Tuning a minibinder against a SnoaL-like protein

The starting design is a helical minibinder of 94 residues that sits against a SnoaL-like domain-containing protein from Burkholderiales. Its second helix lies across the target's strands and neighboring loops, with the first and fourth helices adding contacts. All structures and binding effects described here are computed, and would take experiments to confirm.

Target sequence: MLSGRIIEQYFQALQTRDGSLAASLFAEEGAIDDFRGRHHAGRGAIAAFIGQVPTLELEFPCAHVAQANRITVYGNILYPGQPPILVRWVFTAENGLIGHLCNSRIELIPESIRNRKS

Starting binder sequence: SLHEAVDNTLKDKTLTEAKKDYLVKQLVAILYEELKEAEEPEKLLKEFLSALVNSNNTEIAGKYFDVMLDSKKYEQYRPIIEEYYKKFEAKVAQ

Backbone model:
């Protein structure tokens, strides 16, 4: 079971590019699958990945949903000069730490031709 | 939760029009992801649609219906959405 504090610390680490903090939240053999399809296995790879992310802000349109050993979070990643990216984070627990994090980009509902004129 | 976020959009009087449109599109996209993972997706969808029909904020409830009815993602659920949209229209007309 993951605590809400670990989830909050992950997003803090992501926003501050703190690879060491992020890695410490994962099980030793934990992994991230990012929304570009890259697999980052083990704390070293996780630290490197988080430490290299571009400057970003986060915005959460709704609270997370917890089920047994997983927590799902929806949020927007805001990179300077880019439109927001809606992302789904799925955190799976392993011995009180993050065993796996899967990121996927959610396609926003596209504006129809009818709605584009409004 | 998604329910709380949707309810907030229906009750929050301080949202700008641009923010309303943006949040509605995001929450409809999120709802679809939740439907894909749900054990009973039609039940979840009907609960959401009922909240829209029962809302006093007909402007924002209408935005939710418009986005879903215009969405190719929701095509498989169109008969259910249309059923509730008729209820919504009847309520608005009274």

Along helix 2, binder Lys19 forms a salt bridge with target Glu59, while binder Ile30 rests against target Tyr74 and Leu86. From helix 4, binder Asp70 pairs with target Arg114. Each candidate carries mutations in the binder and is compared with the baseline, the best design so far.

The first candidate is Glu34→Lys, replacing a helix 2 glutamate that lies against target Tyr74 and hydrogen-bonds to it. With this mutation, the binder may well bind much less avidly, the prediction suggests. No reliable bound arrangement emerges, possibly because lysine cannot accept a hydrogen bond as glutamate can. The starting design remains the baseline.

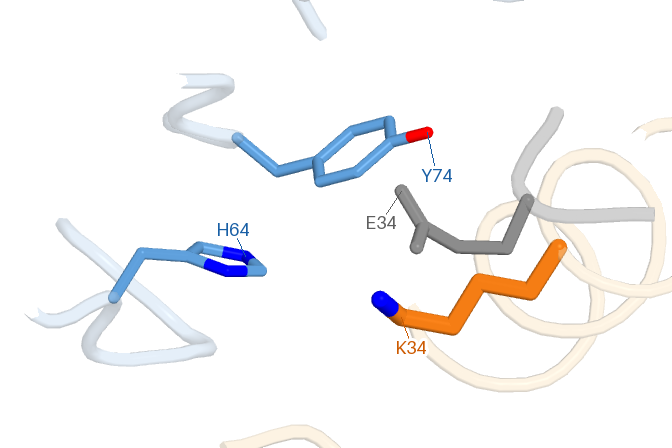
Glu34→Lys near target His64 and Tyr74, with the old side chain in gray, the new one in orange and target residues in blue. These views use one predicted model apiece and draw its polar contacts as dashes; only those that persist from model to model count as bonds in the text.

Next comes Ala29→Val + Glu34→Phe + Ser71→Tyr. Binder Ala29 and Ser71 both touch target Ile109, and Glu34 bonds to target Tyr74. Under these mutations, predicted affinity goes down sharply, and the binder cannot be placed with confidence. Added bulk and the missing hydrogen bond could both contribute.

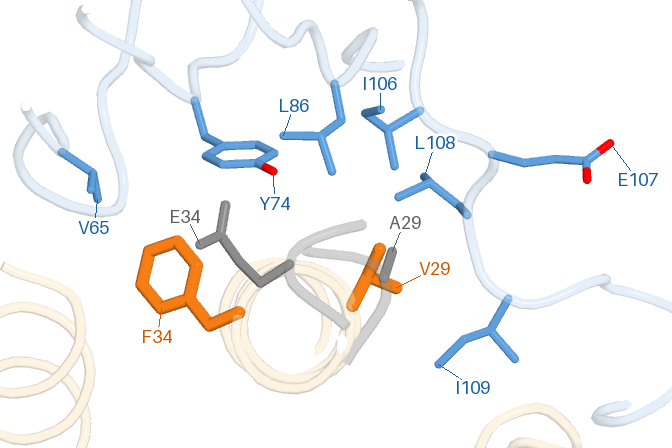
Ala29→Val and Glu34→Phe, with target residues including Tyr74, Leu86 and Ile109.

Gln26→Arg + Ala29→Val + Glu33→Ser alters three residues on helix 2. The glutamine hydrogen-bonds to target Asn76, the alanine meets target Ile109, and the glutamate lies against target Tyr74 and Ile106. Modelled binding worsens greatly. There is no dependable complex to inspect, and no single mutation can be blamed.

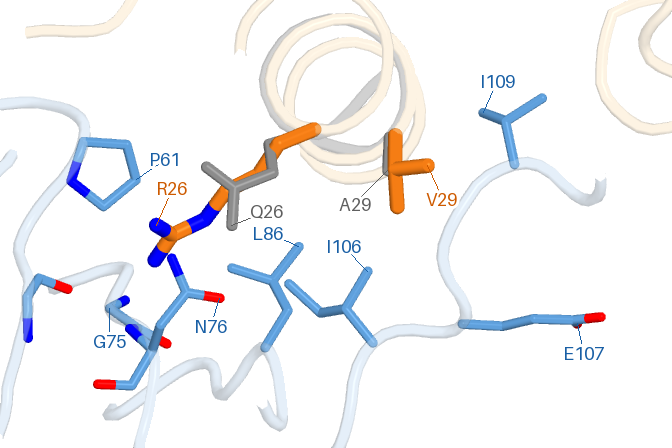
Gln26→Arg and Ala29→Val laid onto the earlier design's pose, near target Asn76, Leu86 and Ile109.

Glu59→Arg reverses a charge on binder helix 4, at a position with no lasting target contact. With it, the binder is predicted to bind more avidly. The arginine makes no steady contact either, but binder Leu23 now meets target Pro61 and binder Ala29 meets target Leu108, so the benefit may be indirect. This candidate becomes the baseline.

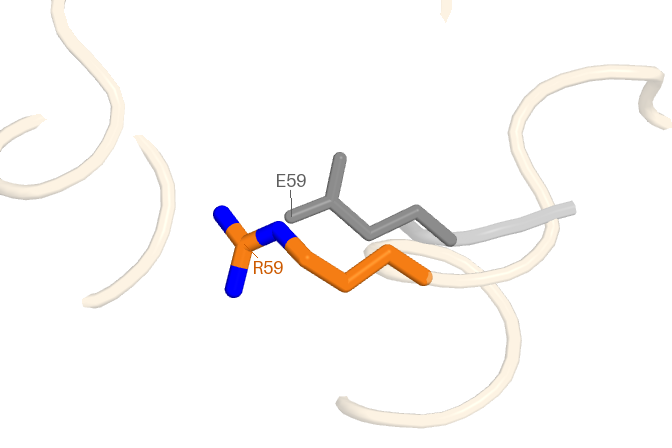
Glu59→Arg on the binder, with no target residue close enough to draw.

In Glu37→Gln + Lys63→Tyr + Asp66→Pro, only the glutamate starts with a steady partner, through a salt bridge to target Arg70. Computed affinity falls steeply. Gln37 lies against target Arg88, while binder Asp70 loses target Arg114 and touches Ile113 instead. Proline may distort helix 4, although its effect is not isolated.

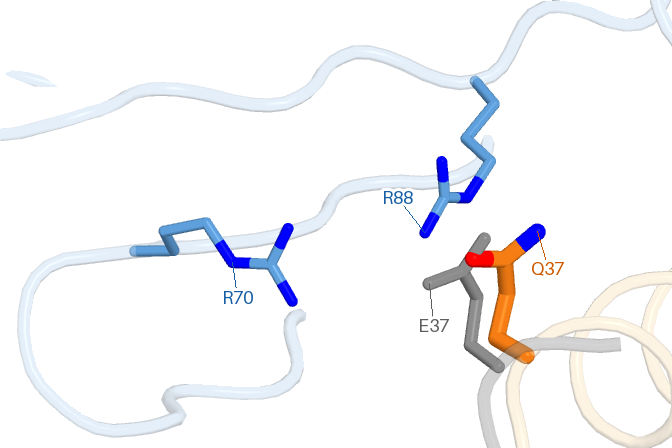
Glu37→Gln with target Arg70 and Arg88.

Glu34→Arg returns to the hydrogen-bond partner of target Tyr74. Predicted binding becomes much worse. The arginine only grazes target Val65 and Tyr74, and a new salt bridge from binder Glu37 to target Arg88 does not compensate. Like lysine, arginine is a donor where an acceptor seems to be needed.

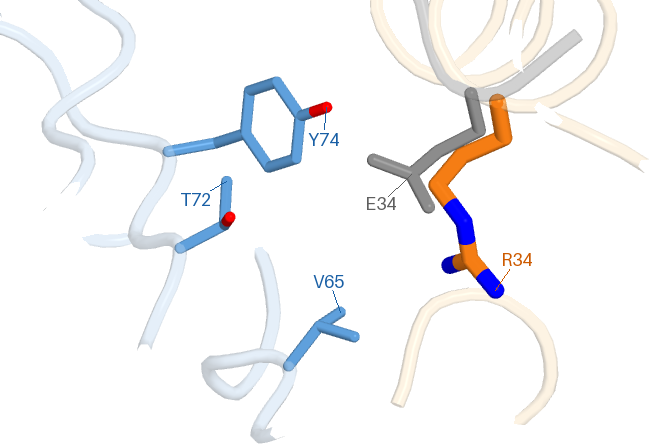
Glu34→Arg with target Val65, Thr72 and Tyr74.

Lys63→Asn removes a positive charge from helix 4, where the lysine has no regular target partner. The binder is expected to bind about as before. Asparagine finds no partner either, and the salt bridge from binder Asp70 to target Arg114 disappears at little apparent cost. The baseline keeps its lysine.

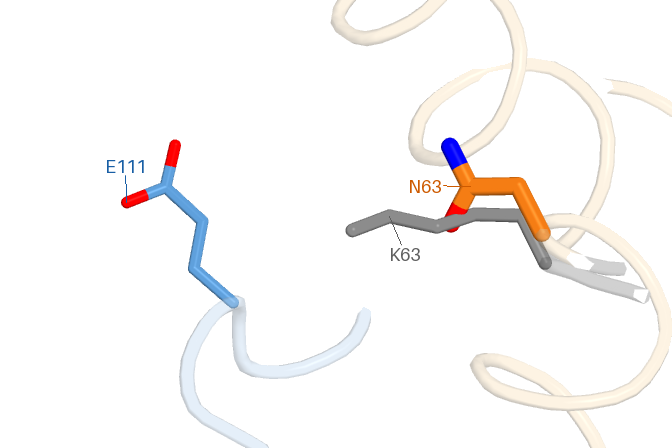
Lys63→Asn with target Glu111.

Glu33→His + Lys73→Ser + Val92→Ala spans three regions. Binder Glu33 touches target Tyr74 and Ile106, binder Lys73 touches target Ile109 and hydrogen-bonds to the Glu107 backbone, and Val92 has no stable contact. Under this combination, predicted affinity goes down. Histidine keeps only the Ile106 contact, and neither Ser73 nor Ala92 engages the target, so thinner packing is a plausible cause.

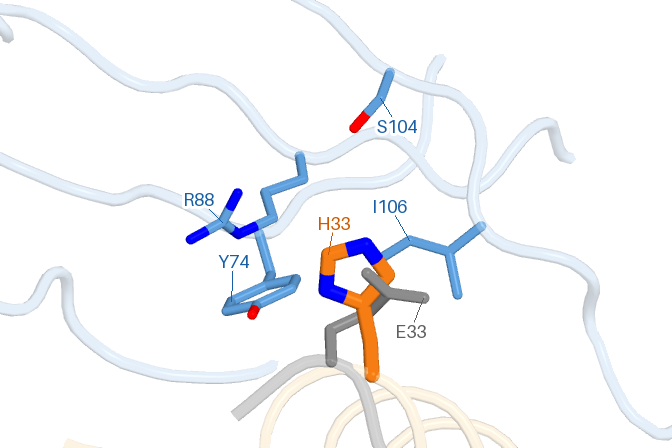
Glu33→His with target Tyr74, Arg88, Ser104 and Ile106.

Glu33→Lys changes only the residue lying against target Tyr74 and Ile106. Computed binding worsens severely, leaving no trustworthy placement for the binder. Target Arg88 is close to this position and may repel a positive side chain.

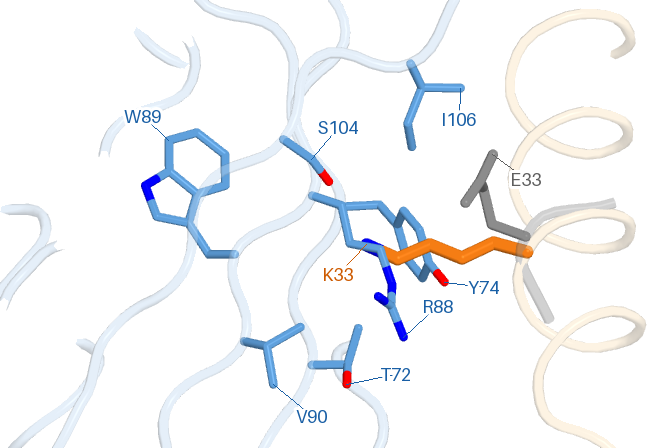
Glu33→Lys laid onto the earlier design's pose, near target Tyr74, Arg88 and Ile106.

Tyr22→Gly + Ala29→Pro + Glu34→Ser replaces residues that contact target Pro84, Leu108 and Tyr74, respectively. With these mutations, the modelled binder binds far less avidly. Glycine loses the contact, and proline and serine only brush the target. Glycine and proline both tend to destabilize helices, and serine is probably too short to keep the hydrogen bond, so all three are suspects.

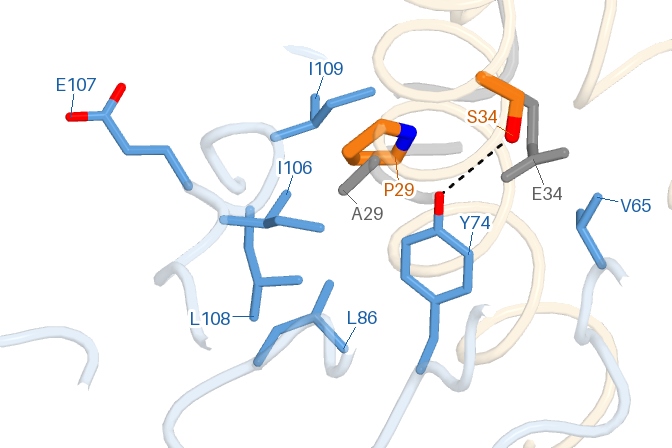
Ala29→Pro and Glu34→Ser, with target residues including Tyr74, Ile106 and Leu108.

Glu34→Lys now recurs on the baseline carrying Arg59, again replacing the partner of target Tyr74. Predicted affinity drops a long way. This time there is a complex to read, with lysine skimming target Val65 and Tyr74. Binder Glu33 and Glu37 both gain salt bridges to target Arg88, which apparently cannot make up for the lost hydrogen bond and packing.

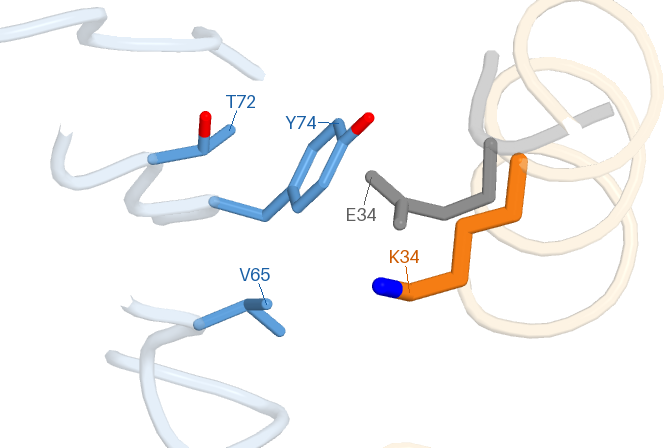
Glu34→Lys with target Val65, Thr72 and Tyr74.

Val6→Leu enlarges a helix 1 residue that has no sustained contact with the target. Modelled binding improves. Leucine also stays off the interface, but binder Leu2 gains target Cys62 and binder Lys25 gains target Leu108. Meanwhile, binder Leu23 and Ser71 lose packing, Lys73 loses its hydrogen bond, and Asp21 approaches the like-charged target Glu111. Repacking within the binder may explain the net gain. Leu6 joins Arg59 in the baseline.

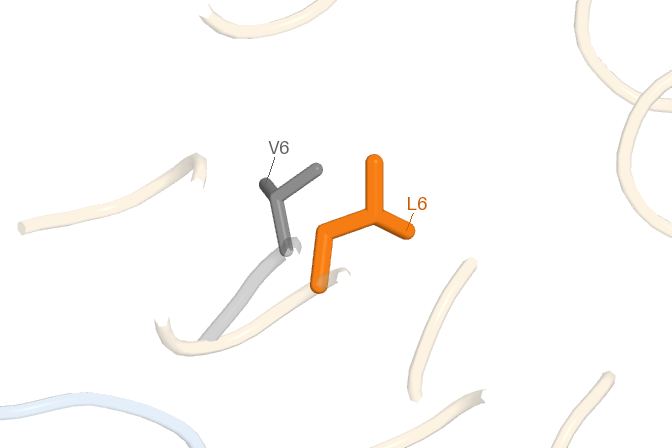
Val6→Leu, with no target residue near enough to show.

Ala18→Glu adds a charge at a binder position that does not engage the target. The binder is predicted to bind much as before. The glutamate likewise finds no steady partner, and the mutation is not carried forward.

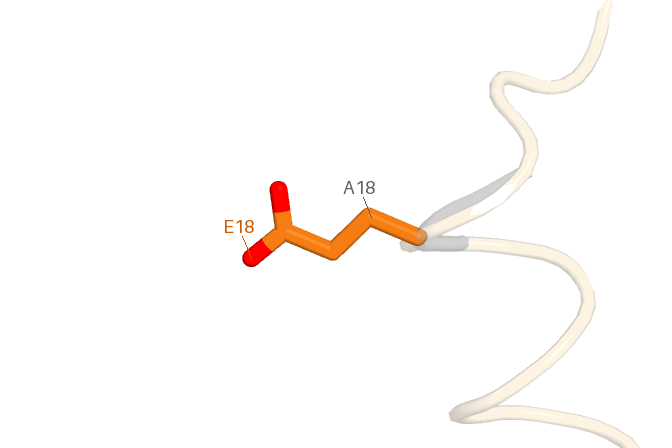
Ala18→Glu, with no target residue within drawing range.

Val28→Tyr puts an aromatic ring where valine lightly touches target Ile109. Under this mutation, computed affinity goes down. Tyrosine makes fuller contact with Ile109, but binder Leu2 loses target Cys62 and binder Lys63 loses its packing against target Glu111. The larger ring may nudge the binder away from contacts elsewhere, and the baseline keeps valine.

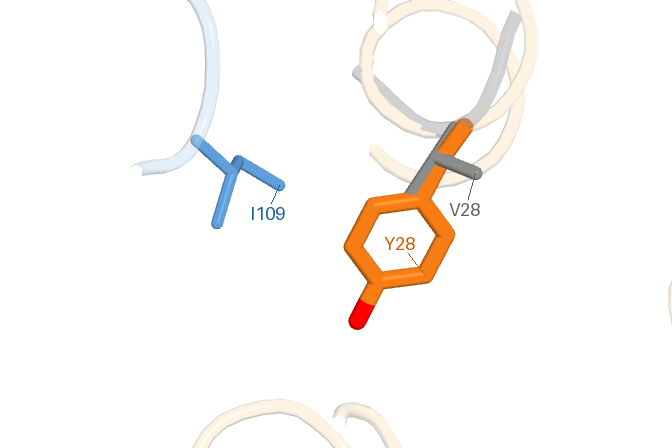
Val28→Tyr with target Ile109.

In Leu23→Val + Glu33→Gln + Tyr64→His, the leucine grazes target Pro61, the glutamate rests on target Tyr74 and Ile106, and the tyrosine has no steady contact. Predicted binding improves. Gln33 keeps both contacts and adds target Arg88, while Val23 and His64 behave like their predecessors. Position 33 therefore seems not to need a negative charge, though the gain cannot be assigned to one mutation. All three enter the baseline.

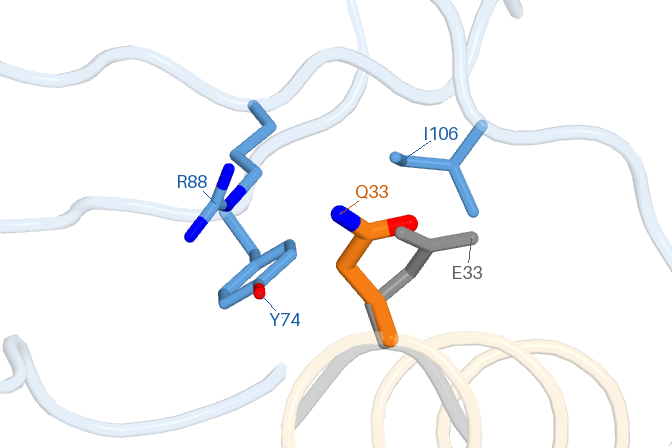
Glu33→Gln with target Tyr74, Arg88 and Ile106.

Glu37→Gly removes a side chain that now forms salt bridges with target Arg70 and Arg88. With glycine, the binder is expected to bind about as avidly. Both bridges vanish, suggesting that they add little, as is common for ion pairs competing with water. The baseline is unchanged.

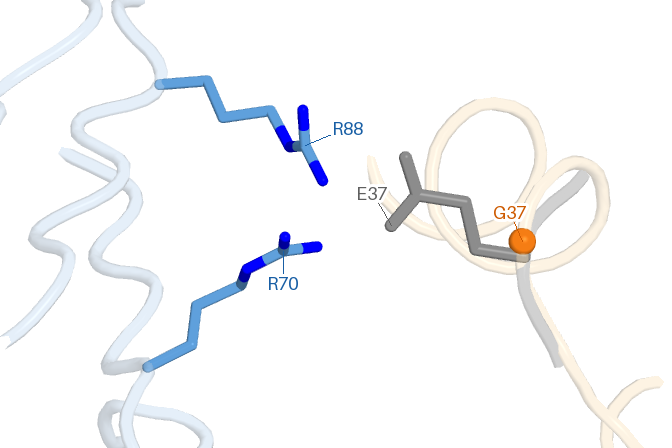
Glu37→Gly with target Arg70 and Arg88.

Ser1→Trp replaces the binder's first residue, which just reaches target Ala63. Predicted affinity goes down. Tryptophan settles against target Cys62, Val65 and Tyr74, so the contacts alone do not explain the decline. Serine stays.

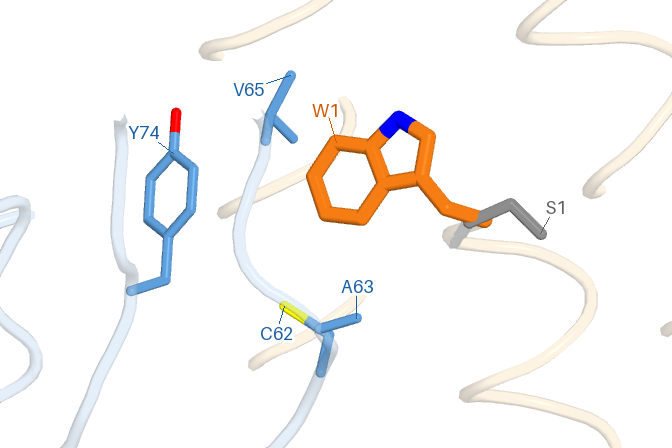
Ser1→Trp with target Cys62, Ala63, Val65 and Tyr74.

Ala5→Ser adds a hydroxyl to a helix 1 residue resting against target Cys62. Computed binding holds about level. Serine keeps the contact, probably because it is nearly as small, and the baseline retains alanine.

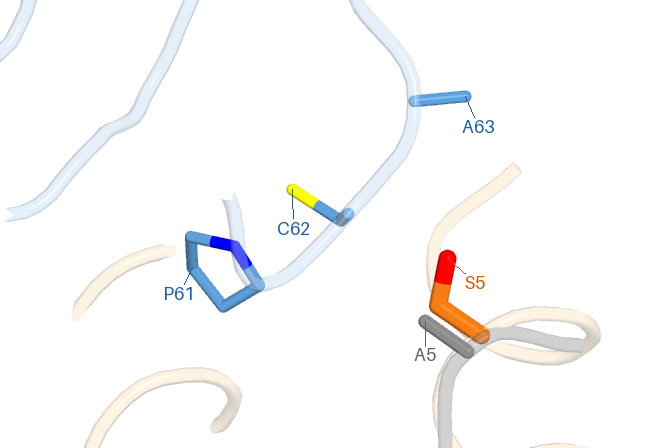
Ala5→Ser with target Pro61, Cys62 and Ala63.

Leu2→Ile + His64→Phe + Asp66→Asn involves helices 1 and 4. The leucine contacts target Cys62, the histidine has no regular partner, and the aspartate now lies against target Arg114 in a salt bridge. With these mutations, the binder is predicted to bind much less avidly. Ile2 only brushes Cys62, Asn66 loses Arg114, and Phe64 stays unengaged. Binder Lys25 and Leu27 also lose contacts, so several losses may add up. The candidate is dropped.

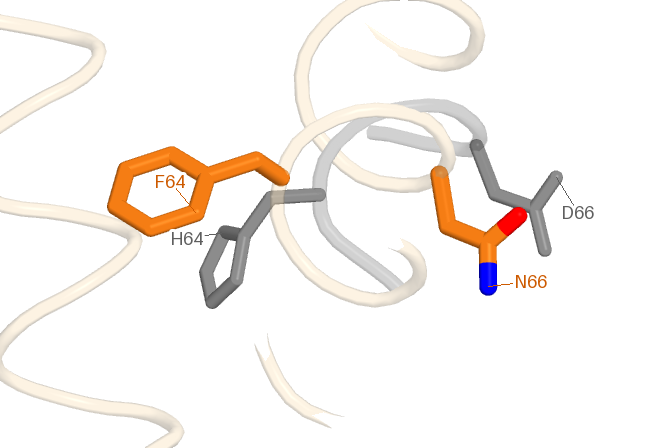
Asp66→Asn and His64→Phe, with the old binder laid onto the new pose and no target residue close enough to draw.

The best design overall carries Val6→Leu + Leu23→Val + Glu33→Gln + Glu59→Arg + Tyr64→His. It is predicted to bind far better than the starting design, with a confidently modelled interface.

Final binder sequence: SLHEALDNTLKDKTLTEAKKDYVVKQLVAILYQELKEAEEPEKLLKEFLSALVNSNNTRIAGKHFDVMLDSKKYEQYRPIIEEYYKKFEAKVAQ

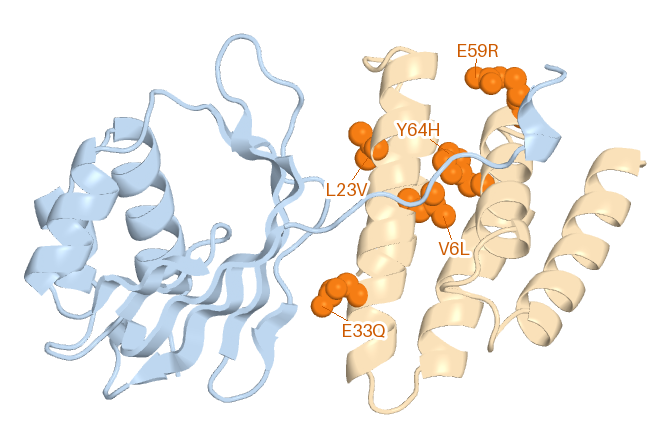
The whole final complex, with the target in pale blue, the binder in pale orange and side chains that differ from the start as orange spheres.

The predictions favor an intact helix 2 with glutamate at binder position 34, hydrogen-bonded to target Tyr74. Every candidate replacing it fares far worse. Binder position 33 suits glutamine or glutamate against target Tyr74 and Ile106. Nearby, binder Gln26 bonds to target Asn76, while the binder's nonpolar Leu27, Ala29 and Ile30 cover target Pro61, Cys62, Tyr74, Leu86 and Leu108, although none of these binder positions is tested alone.

On the flanks, the favored design places binder Leu2 and a small residue at position 5 against target Cys62, binder Val67 and Lys73 against target Ile109, and the binder's acidic Asp66 and Asp70 beside target Arg114. Positions outside the interface matter too, since binder Leu6 and Arg59 each improve predicted binding without a steady contact of their own.

The predictions argue against positive charges at binder positions 33 and 34, large aromatics at 1 and 28 and, more tentatively, prolines within the contacting helices. They also caution against judging a side chain by its contacts alone: tryptophan at position 1 adds contacts yet lowers predicted affinity, while position 37 gives up its salt bridges with little effect.